# Side-chain replacements in a minibinder against RaiA

The target is the ribosome-associated translation inhibitor RaiA from Pseudomonadaceae.

Target sequence: MQILVNSNHSVDVTSSLEEHVKATVESELERFDDQLTRVEVHLNDENSGKSGPQDKRCQMEARVKGHEPISTSHKADSLNLAIDGCAEKLSHALAHALDKKLNHH

Starting binder: SKAIRRALRKQLRKVEIKSRKLKIKTKKLRKKYAKYDPDSKKGKKIFKKAMKVHKKWRPLFKKSKRIRRLLQ

The two are predicted to dock like this:
């Protein structure tokens, strides 16, 4: 699968942040790799320019072969927590939507 | 050939066991990393360790994918 990392104006996507996102998505979604064309990741800091709790948001959209796209989001105190939570939600949503197909023999 | 398929399944089992162990390890490190400031000294140290484990996992994942395609 292809992994694209984007941000709004308030989040700077460093090389380390992009590596973390890609590693997280690759690991969490590995069993769906043959069914996914790409995963788009959007990072947002909802309290731009000011400190605040739970001000980081991650949204992920999985492009699935022969299926409508599946999206999840997660809000947390840090970008890394938001990324991890979002990827876990996406894995669960993909399992729910696609495991009926995977279990057919 | 039946012998070739049997050998591939044995190889796949070995690769998947190693891959699963590394995946569990990298997931624990990512969960730990996520609790730290990424710009902190401690956060950067955990990140490097997590990425080292992930880089060991990636070729095993690719190998298991190749074997699964050959068995299809």
């Amino acid at each position: 699968m292809q992994i694209l990392v984007n941000s709004n104006h308030s989040v700077d996507v460093t090389s380390s942040l992009e590596e973390h996102v890609k590693a997280t998505v690759e690991s969490e979604l590995e069993r769906f790799d043959d069914q996914l064309t790409r995963v788009e990741v959007h990072l947002n800091d909802e309290n731009s320019g000011k400190s605040g709790p739970q001000d980081k948001r991650c949204q992920m959209e999985a492009r699935v072969k022969g299926h409508e796209p599946i999206s999840t989001s997660h809000k947390a105190d840090s970008l890394n927590l938001a990324i991890d939570g979002c990827a876990e939600k996406l894995s669960h949503a993909l399992a729910h939507a696609l495991d009926k197909k995977l279990n057919h023999h | 050939s039946k012998a070739i398929r049997r050998a591939l399944r044995k190889q796949l089992r070995k690769v998947e066991i190693k891959s699963r162990k590394l995946k569990i390890k990298t997931k624990k490190l990512r969960k730990k990393y996520a609790k730290y400031d990424p710009d902190s000294k401690k956060g950067k140290k955990i990140f490097k360790k997590a990425m080292k484990v992930h880089k060991k996992w990636r070729p095993l994942f690719k190998k298991s994918k190749r074997i699964r395609r050959l068995l299809q």

All structures and binding outcomes described here are computed, not measured.

## 1. Arg30Lys+Tyr33Val

Arg30Lys+Tyr33Val is predicted to impair binding severely relative to the starting design, which remains the template. On the binder's first helix, Arg30 lies against target His20 and Thr24, hydrogen-bonds to Ser27 and pairs with Glu28, while Tyr33 contacts target His20 and Asn80. The variant yields no reliable complex, and the two replacements' effects cannot be separated.

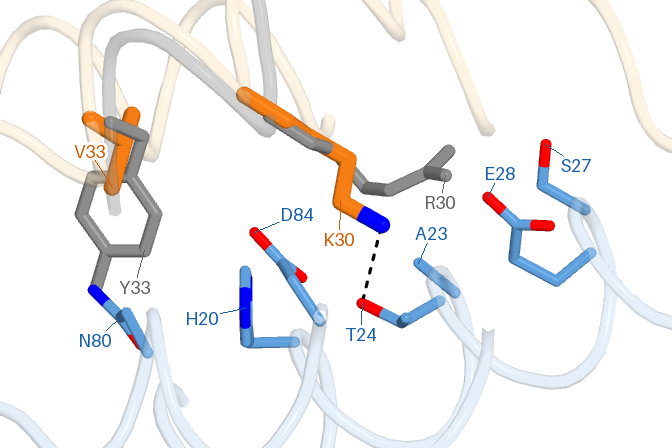
Arg30Lys+Tyr33Val near target His20, Ser27, Glu28 and Asn80, with old side chains gray, new ones orange and target residues blue. The close-ups each come from a single predicted structure, whose polar contacts are dashed; the text goes by what most predictions agree on, which may be fewer bonds.

## 2. Lys31Val

Lys31Val underperforms in silico. Valine cannot keep this first-helix position's salt bridge to target Glu88. Binder Arg30 gains a bridge to target Asp84 but loses its hydrogen bond to Ser27. The lost charge is a likely cause, and lysine stays.

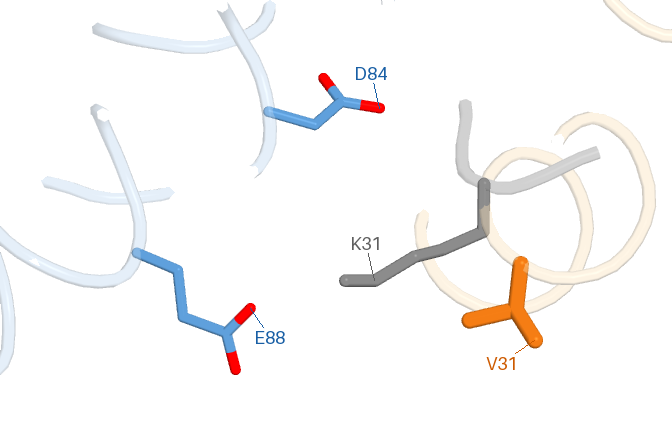
Lys31Val beside target Asp84 and Glu88.

## 3. Ala34Trp

Ala34Trp underperforms by a wide margin in silico and is dropped. Binder Ala34, in the first helix, sits against target Asn80 and Leu81, with a backbone hydrogen bond to Ser78. The variant cannot be placed with confidence, which suggests that an indole is too large here.

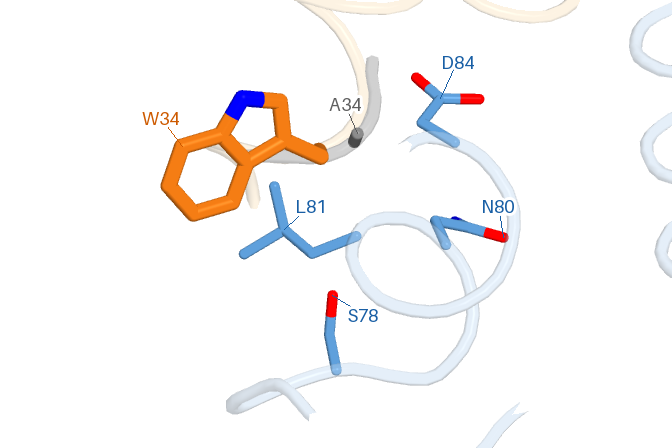
Ala34Trp laid onto the earlier design's pose, near target Ser78, Asn80 and Leu81.

## 4. Glu16Asn+Trp57Phe

Glu16Asn+Trp57Phe is predicted to improve binding and becomes the template. On the binder's second helix, Trp57 contacts target Glu26 and hydrogen-bonds to Glu30; the smaller phenylalanine instead rests on target Ser27 and Glu30. Binder Arg30 and Arg68 gain salt bridges to target Asp84 and Asp34, respectively. Binder position 16 makes no lasting contact, but removing its charge could favor this acidic target, so neither replacement takes sole credit.

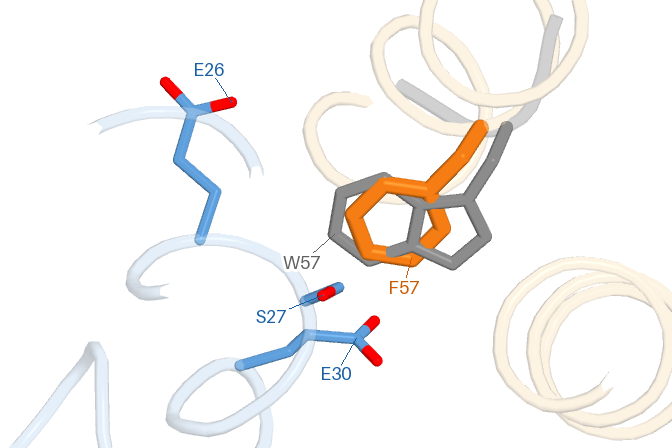
Trp57Phe beside target Glu26, Ser27 and Glu30.

## 5. Phe61Trp

Phe61Trp leaves predicted binding essentially unchanged and is not adopted. The second-helix Phe61 covers target Glu30 and Asp33. Tryptophan also reaches target Met1 and Glu26 and hydrogen-bonds to Asp33, while binder Arg30 loses its bridge to target Asp84. The broader contact brings no net benefit.

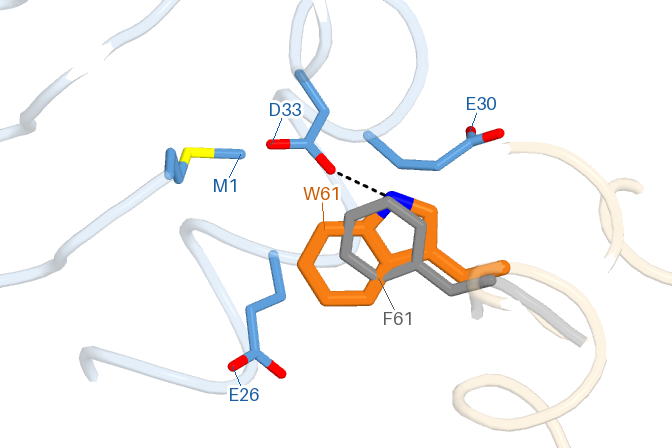
Phe61Trp among target Met1, Glu26, Glu30 and Asp33.

## 6. Arg58Tyr+Lys62Leu

Arg58Tyr+Lys62Leu is predicted to impair binding, so the template stands. Binder Arg58, in the second helix, forms salt bridges with target Glu19 and Glu26, whereas tyrosine only lies against Glu26. Binder position 62 has no stable contact either way. Losing positive charge opposite an acidic helix is a plausible cause, to which both replacements may contribute.

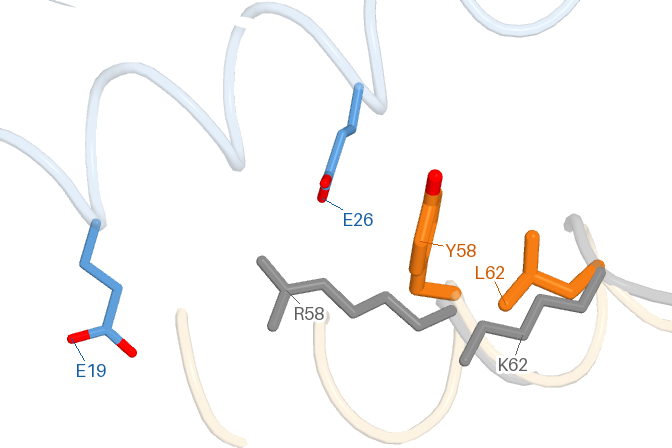
Arg58Tyr+Lys62Leu with target Glu19 and Glu26.

## 7. Lys27Gly

With Lys27Gly, the variant performs on a par with the template in silico and is not retained. Glycine gives up the first-helix lysine's salt bridges to target Glu28 and Glu88. Binder Arg30 loses its bridge to target Asp84 and gains contact with Ala23. These ion pairs appear dispensable, perhaps because exposed charges are already well solvated.

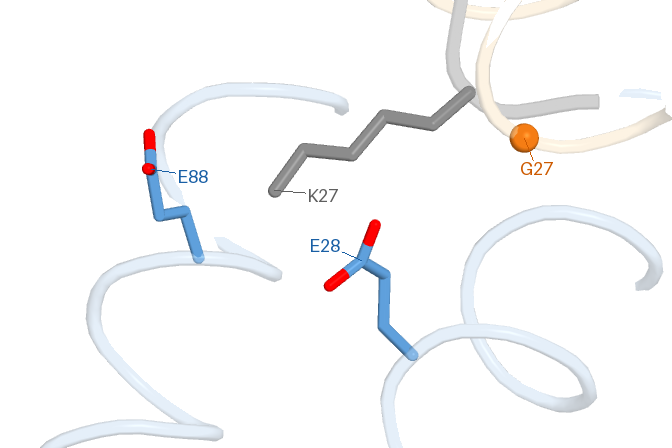
Lys27Gly opposite target Glu28 and Glu88.

## 8. Lys45Glu+Phe57Ser

Lys45Glu+Phe57Ser underperforms badly in silico and is discarded. Serine removes the ring that covers target Ser27 and Glu30, and no credible complex emerges. Binder Lys45, also in the second helix, has no persistent contact, but reversing its charge could add repulsion from the acidic target.

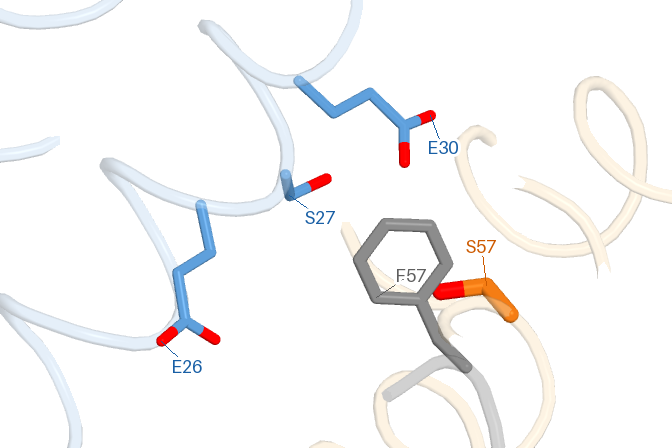
Phe57Ser near target Glu26, Ser27 and Glu30.

## 9. Phe47Tyr+Phe61Tyr

Phe47Tyr+Phe61Tyr is predicted to impair binding, and both second-helix phenylalanines stay. Binder Tyr47 keeps contact with target His20 but loses Ser16, while Tyr61 adds contact with target Glu26 and a hydrogen bond to Asp33. Binder Lys31 loses its bridge to target Glu88. Since tryptophan makes similar contacts at 61 without penalty, position 47 is the likelier culprit, though it is not tested alone.

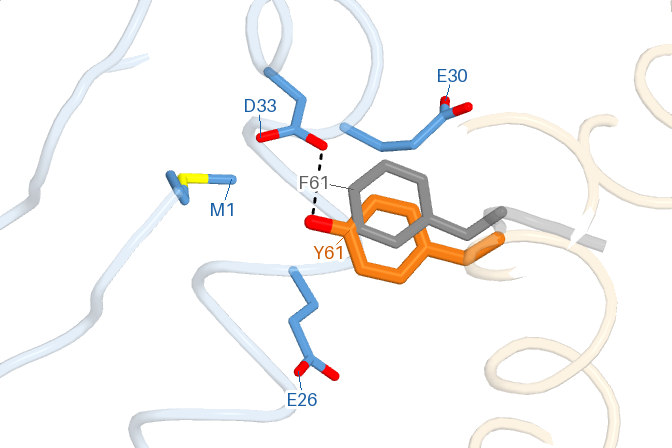
Phe61Tyr with target Met1, Glu26, Glu30 and Asp33.

## 10. Ala34Lys+Phe61Glu

Ala34Lys+Phe61Glu is predicted to impair binding sharply and is set aside. No dependable binding mode is found. Lysine brings a long, charged chain to the close contact with target Asn80 and Leu81, and glutamate puts a negative charge opposite target Glu30 and Asp33. Either could be disruptive.

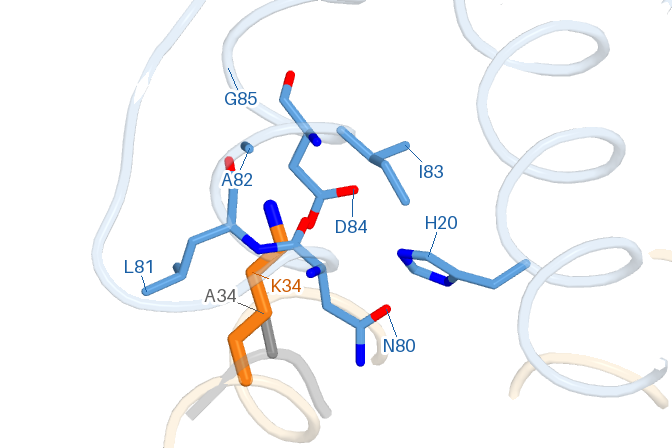
Ala34Lys laid onto the earlier design's pose, near target Asn80, Leu81 and Asp84.

## 11. Ala34Val

Ala34Val strongly outperforms the template in silico and takes its place. Valine touches the same target residues as alanine, Asn80 and Leu81, and binder Lys31 gains a salt bridge to target Asp84. A compact, branched hydrophobic group probably fills space that alanine leaves empty, without the bulk of tryptophan or the charge of lysine.

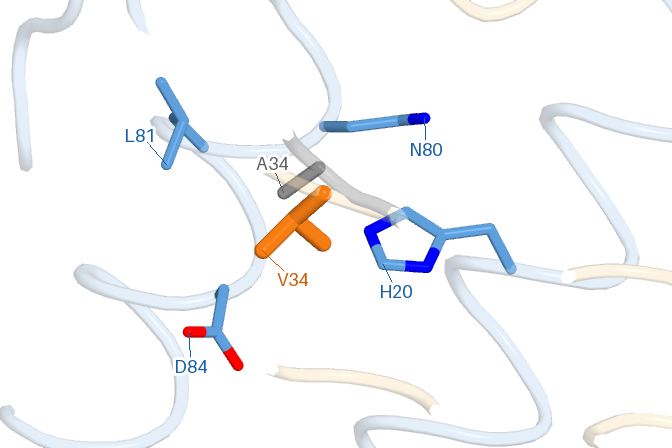
Ala34Val beside target Asn80, Leu81 and Asp84.

## 12. Phe61Asn+Gln72Phe

Phe61Asn+Gln72Phe makes little difference to predicted binding and is not carried forward. Asparagine only grazes target Glu30 and loses Asp33, while the binder's terminal residue 72 forms no lasting contact in either form. Unless the replacements offset each other, the ring at 61 is not essential.

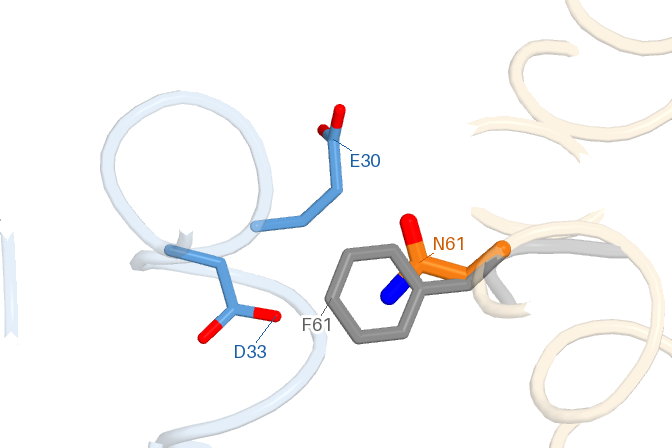
Phe61Asn opposite target Glu30 and Asp33.

## 13. Arg20Asn+Phe61His

Arg20Asn+Phe61His outperforms in silico, giving a new template. Histidine preserves the contacts with target Glu30 and Asp33 and donates a hydrogen bond to Asp33, while binder Phe57 loses contact with target Ser27. A small polar ring may suit this acidic patch, but tryptophan forms the same bond without benefit. Binder position 20, in the first helix, has no stable contact before or after, and its contribution is unresolved.

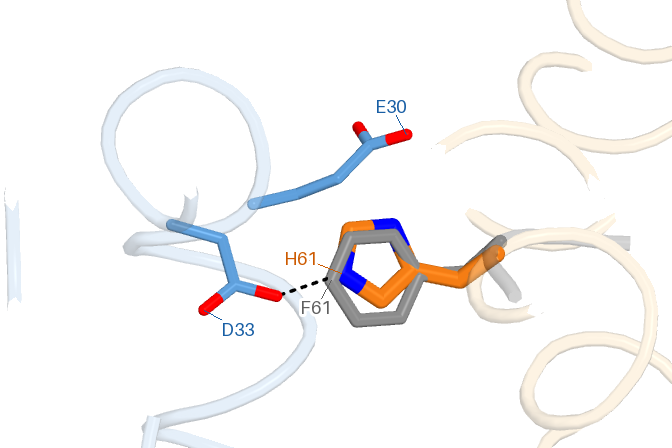
Phe61His beside target Glu30 and Asp33.

## 14. Lys31Asn

Lys31Asn is predicted to impair binding, and lysine is kept. Its salt bridge to target Asp84 gives way to a marginal contact from the shorter, neutral amide. As with valine, the result suggests that this position benefits from a long, positive side chain.

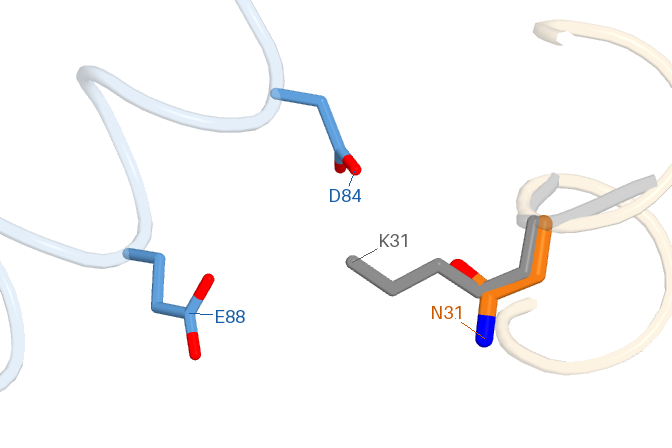
Lys31Asn near target Asp84 and Glu88.

## 15. Tyr33Gln+Arg58Gln

Tyr33Gln+Arg58Gln underperforms markedly in silico, leaving the template unchanged. The pair removes both the tyrosine that lies against and hydrogen-bonds to target His20 and the arginine that bridges to target Glu26. The resulting complex is too uncertain to interpret, and either loss could be responsible.

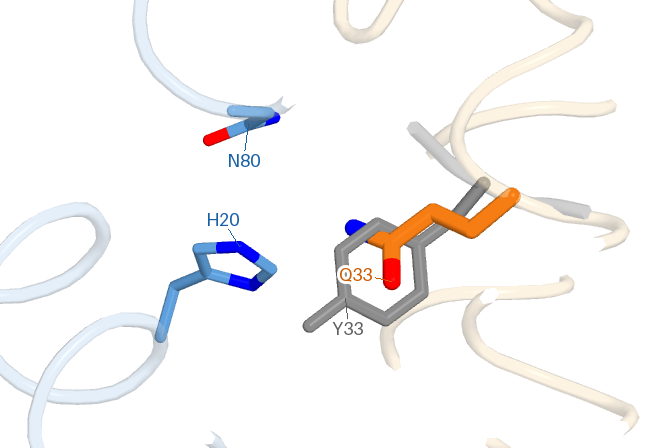
Tyr33Gln near target His20 and Asn80.

## 16. Tyr33Asn

On its own, Tyr33Asn is predicted to impair binding greatly and is rejected. Asparagine loses both the packing and the hydrogen bond with target His20 and merely brushes Asn80. This isolates the importance of binder Tyr33, whose loss may also explain the two paired variants that replace it.

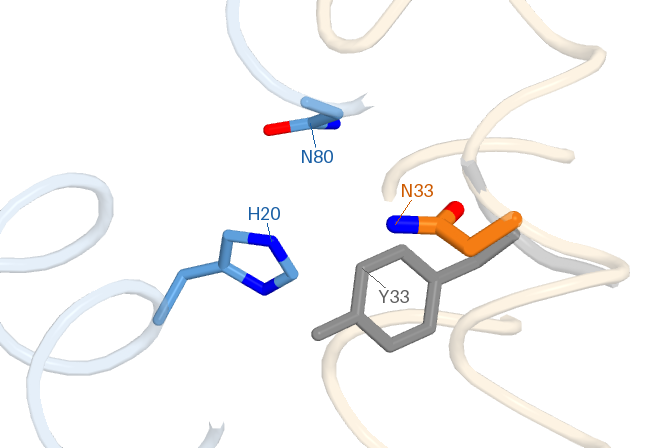
Tyr33Asn with target His20 and Asn80.

## 17. Val34Ala

The reversion Val34Ala substantially underperforms in silico, so valine stays. Alanine keeps contact with target Leu81 but loses Asn80, and binder Lys31 loses its bridge to target Asp84. Binder Tyr33 and Phe57 regain contact with target Asn80 and Ser27, respectively, without making up the difference. The result supports the inference that valine fills this site better.

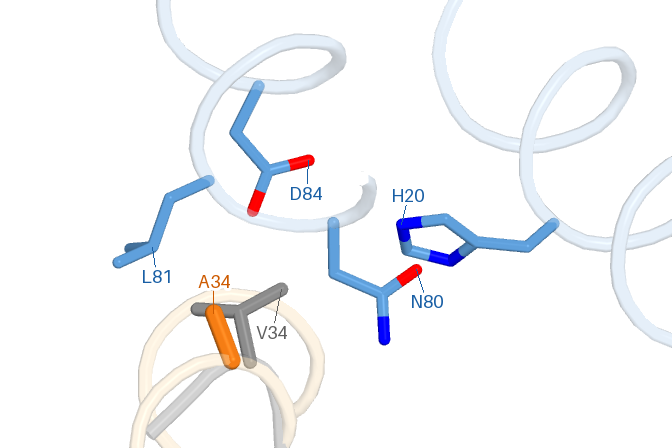
Val34Ala beside target Asn80, Leu81 and Asp84.

## Final design

The best design is variant 13, which carries Glu16Asn+Arg20Asn+Ala34Val+Trp57Phe+Phe61His. It is predicted to bind far better than the starting design, with a confidently modelled interface.

Final binder: SKAIRRALRKQLRKVNIKSNKLKIKTKKLRKKYVKYDPDSKKGKKIFKKAMKVHKKFRPLHKKSKRIRRLLQ

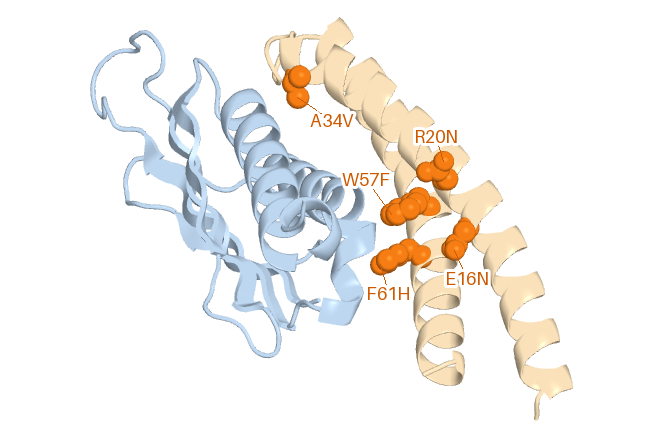
The final complex, with the target pale blue, the binder pale orange and side chains that differ from the start as orange spheres.

## What the target favors

On the binder's first helix, the predictions most clearly favor valine at 34, against target Asn80 and Leu81, and tyrosine at 33, against target His20. They also favor lysine at 31, within reach of target Asp84 or Glu88. Binder Arg30 makes extensive contacts but is never replaced alone, whereas Lys27 appears dispensable.

On the second helix, the evidence comes mostly from paired replacements. It points to phenylalanine at 47 against target Ser16 and His20, phenylalanine at 57 against target Glu30, and arginine at 58 opposite target Glu26. Binder position 61 tolerates several neutral side chains, with histidine present in the best design. Binder Lys23, Met51, His54, Lys65 and Arg68 complete the modelled interface but are untested.

The predictions disfavor a very small or very bulky residue at binder position 34, loss of the ring at 33 and loss of the charge at 31. Less certainly, they argue against serine at 57, lysine at 34 and added negative charge near this acidic surface. Extra contacts alone do not ensure better predicted binding.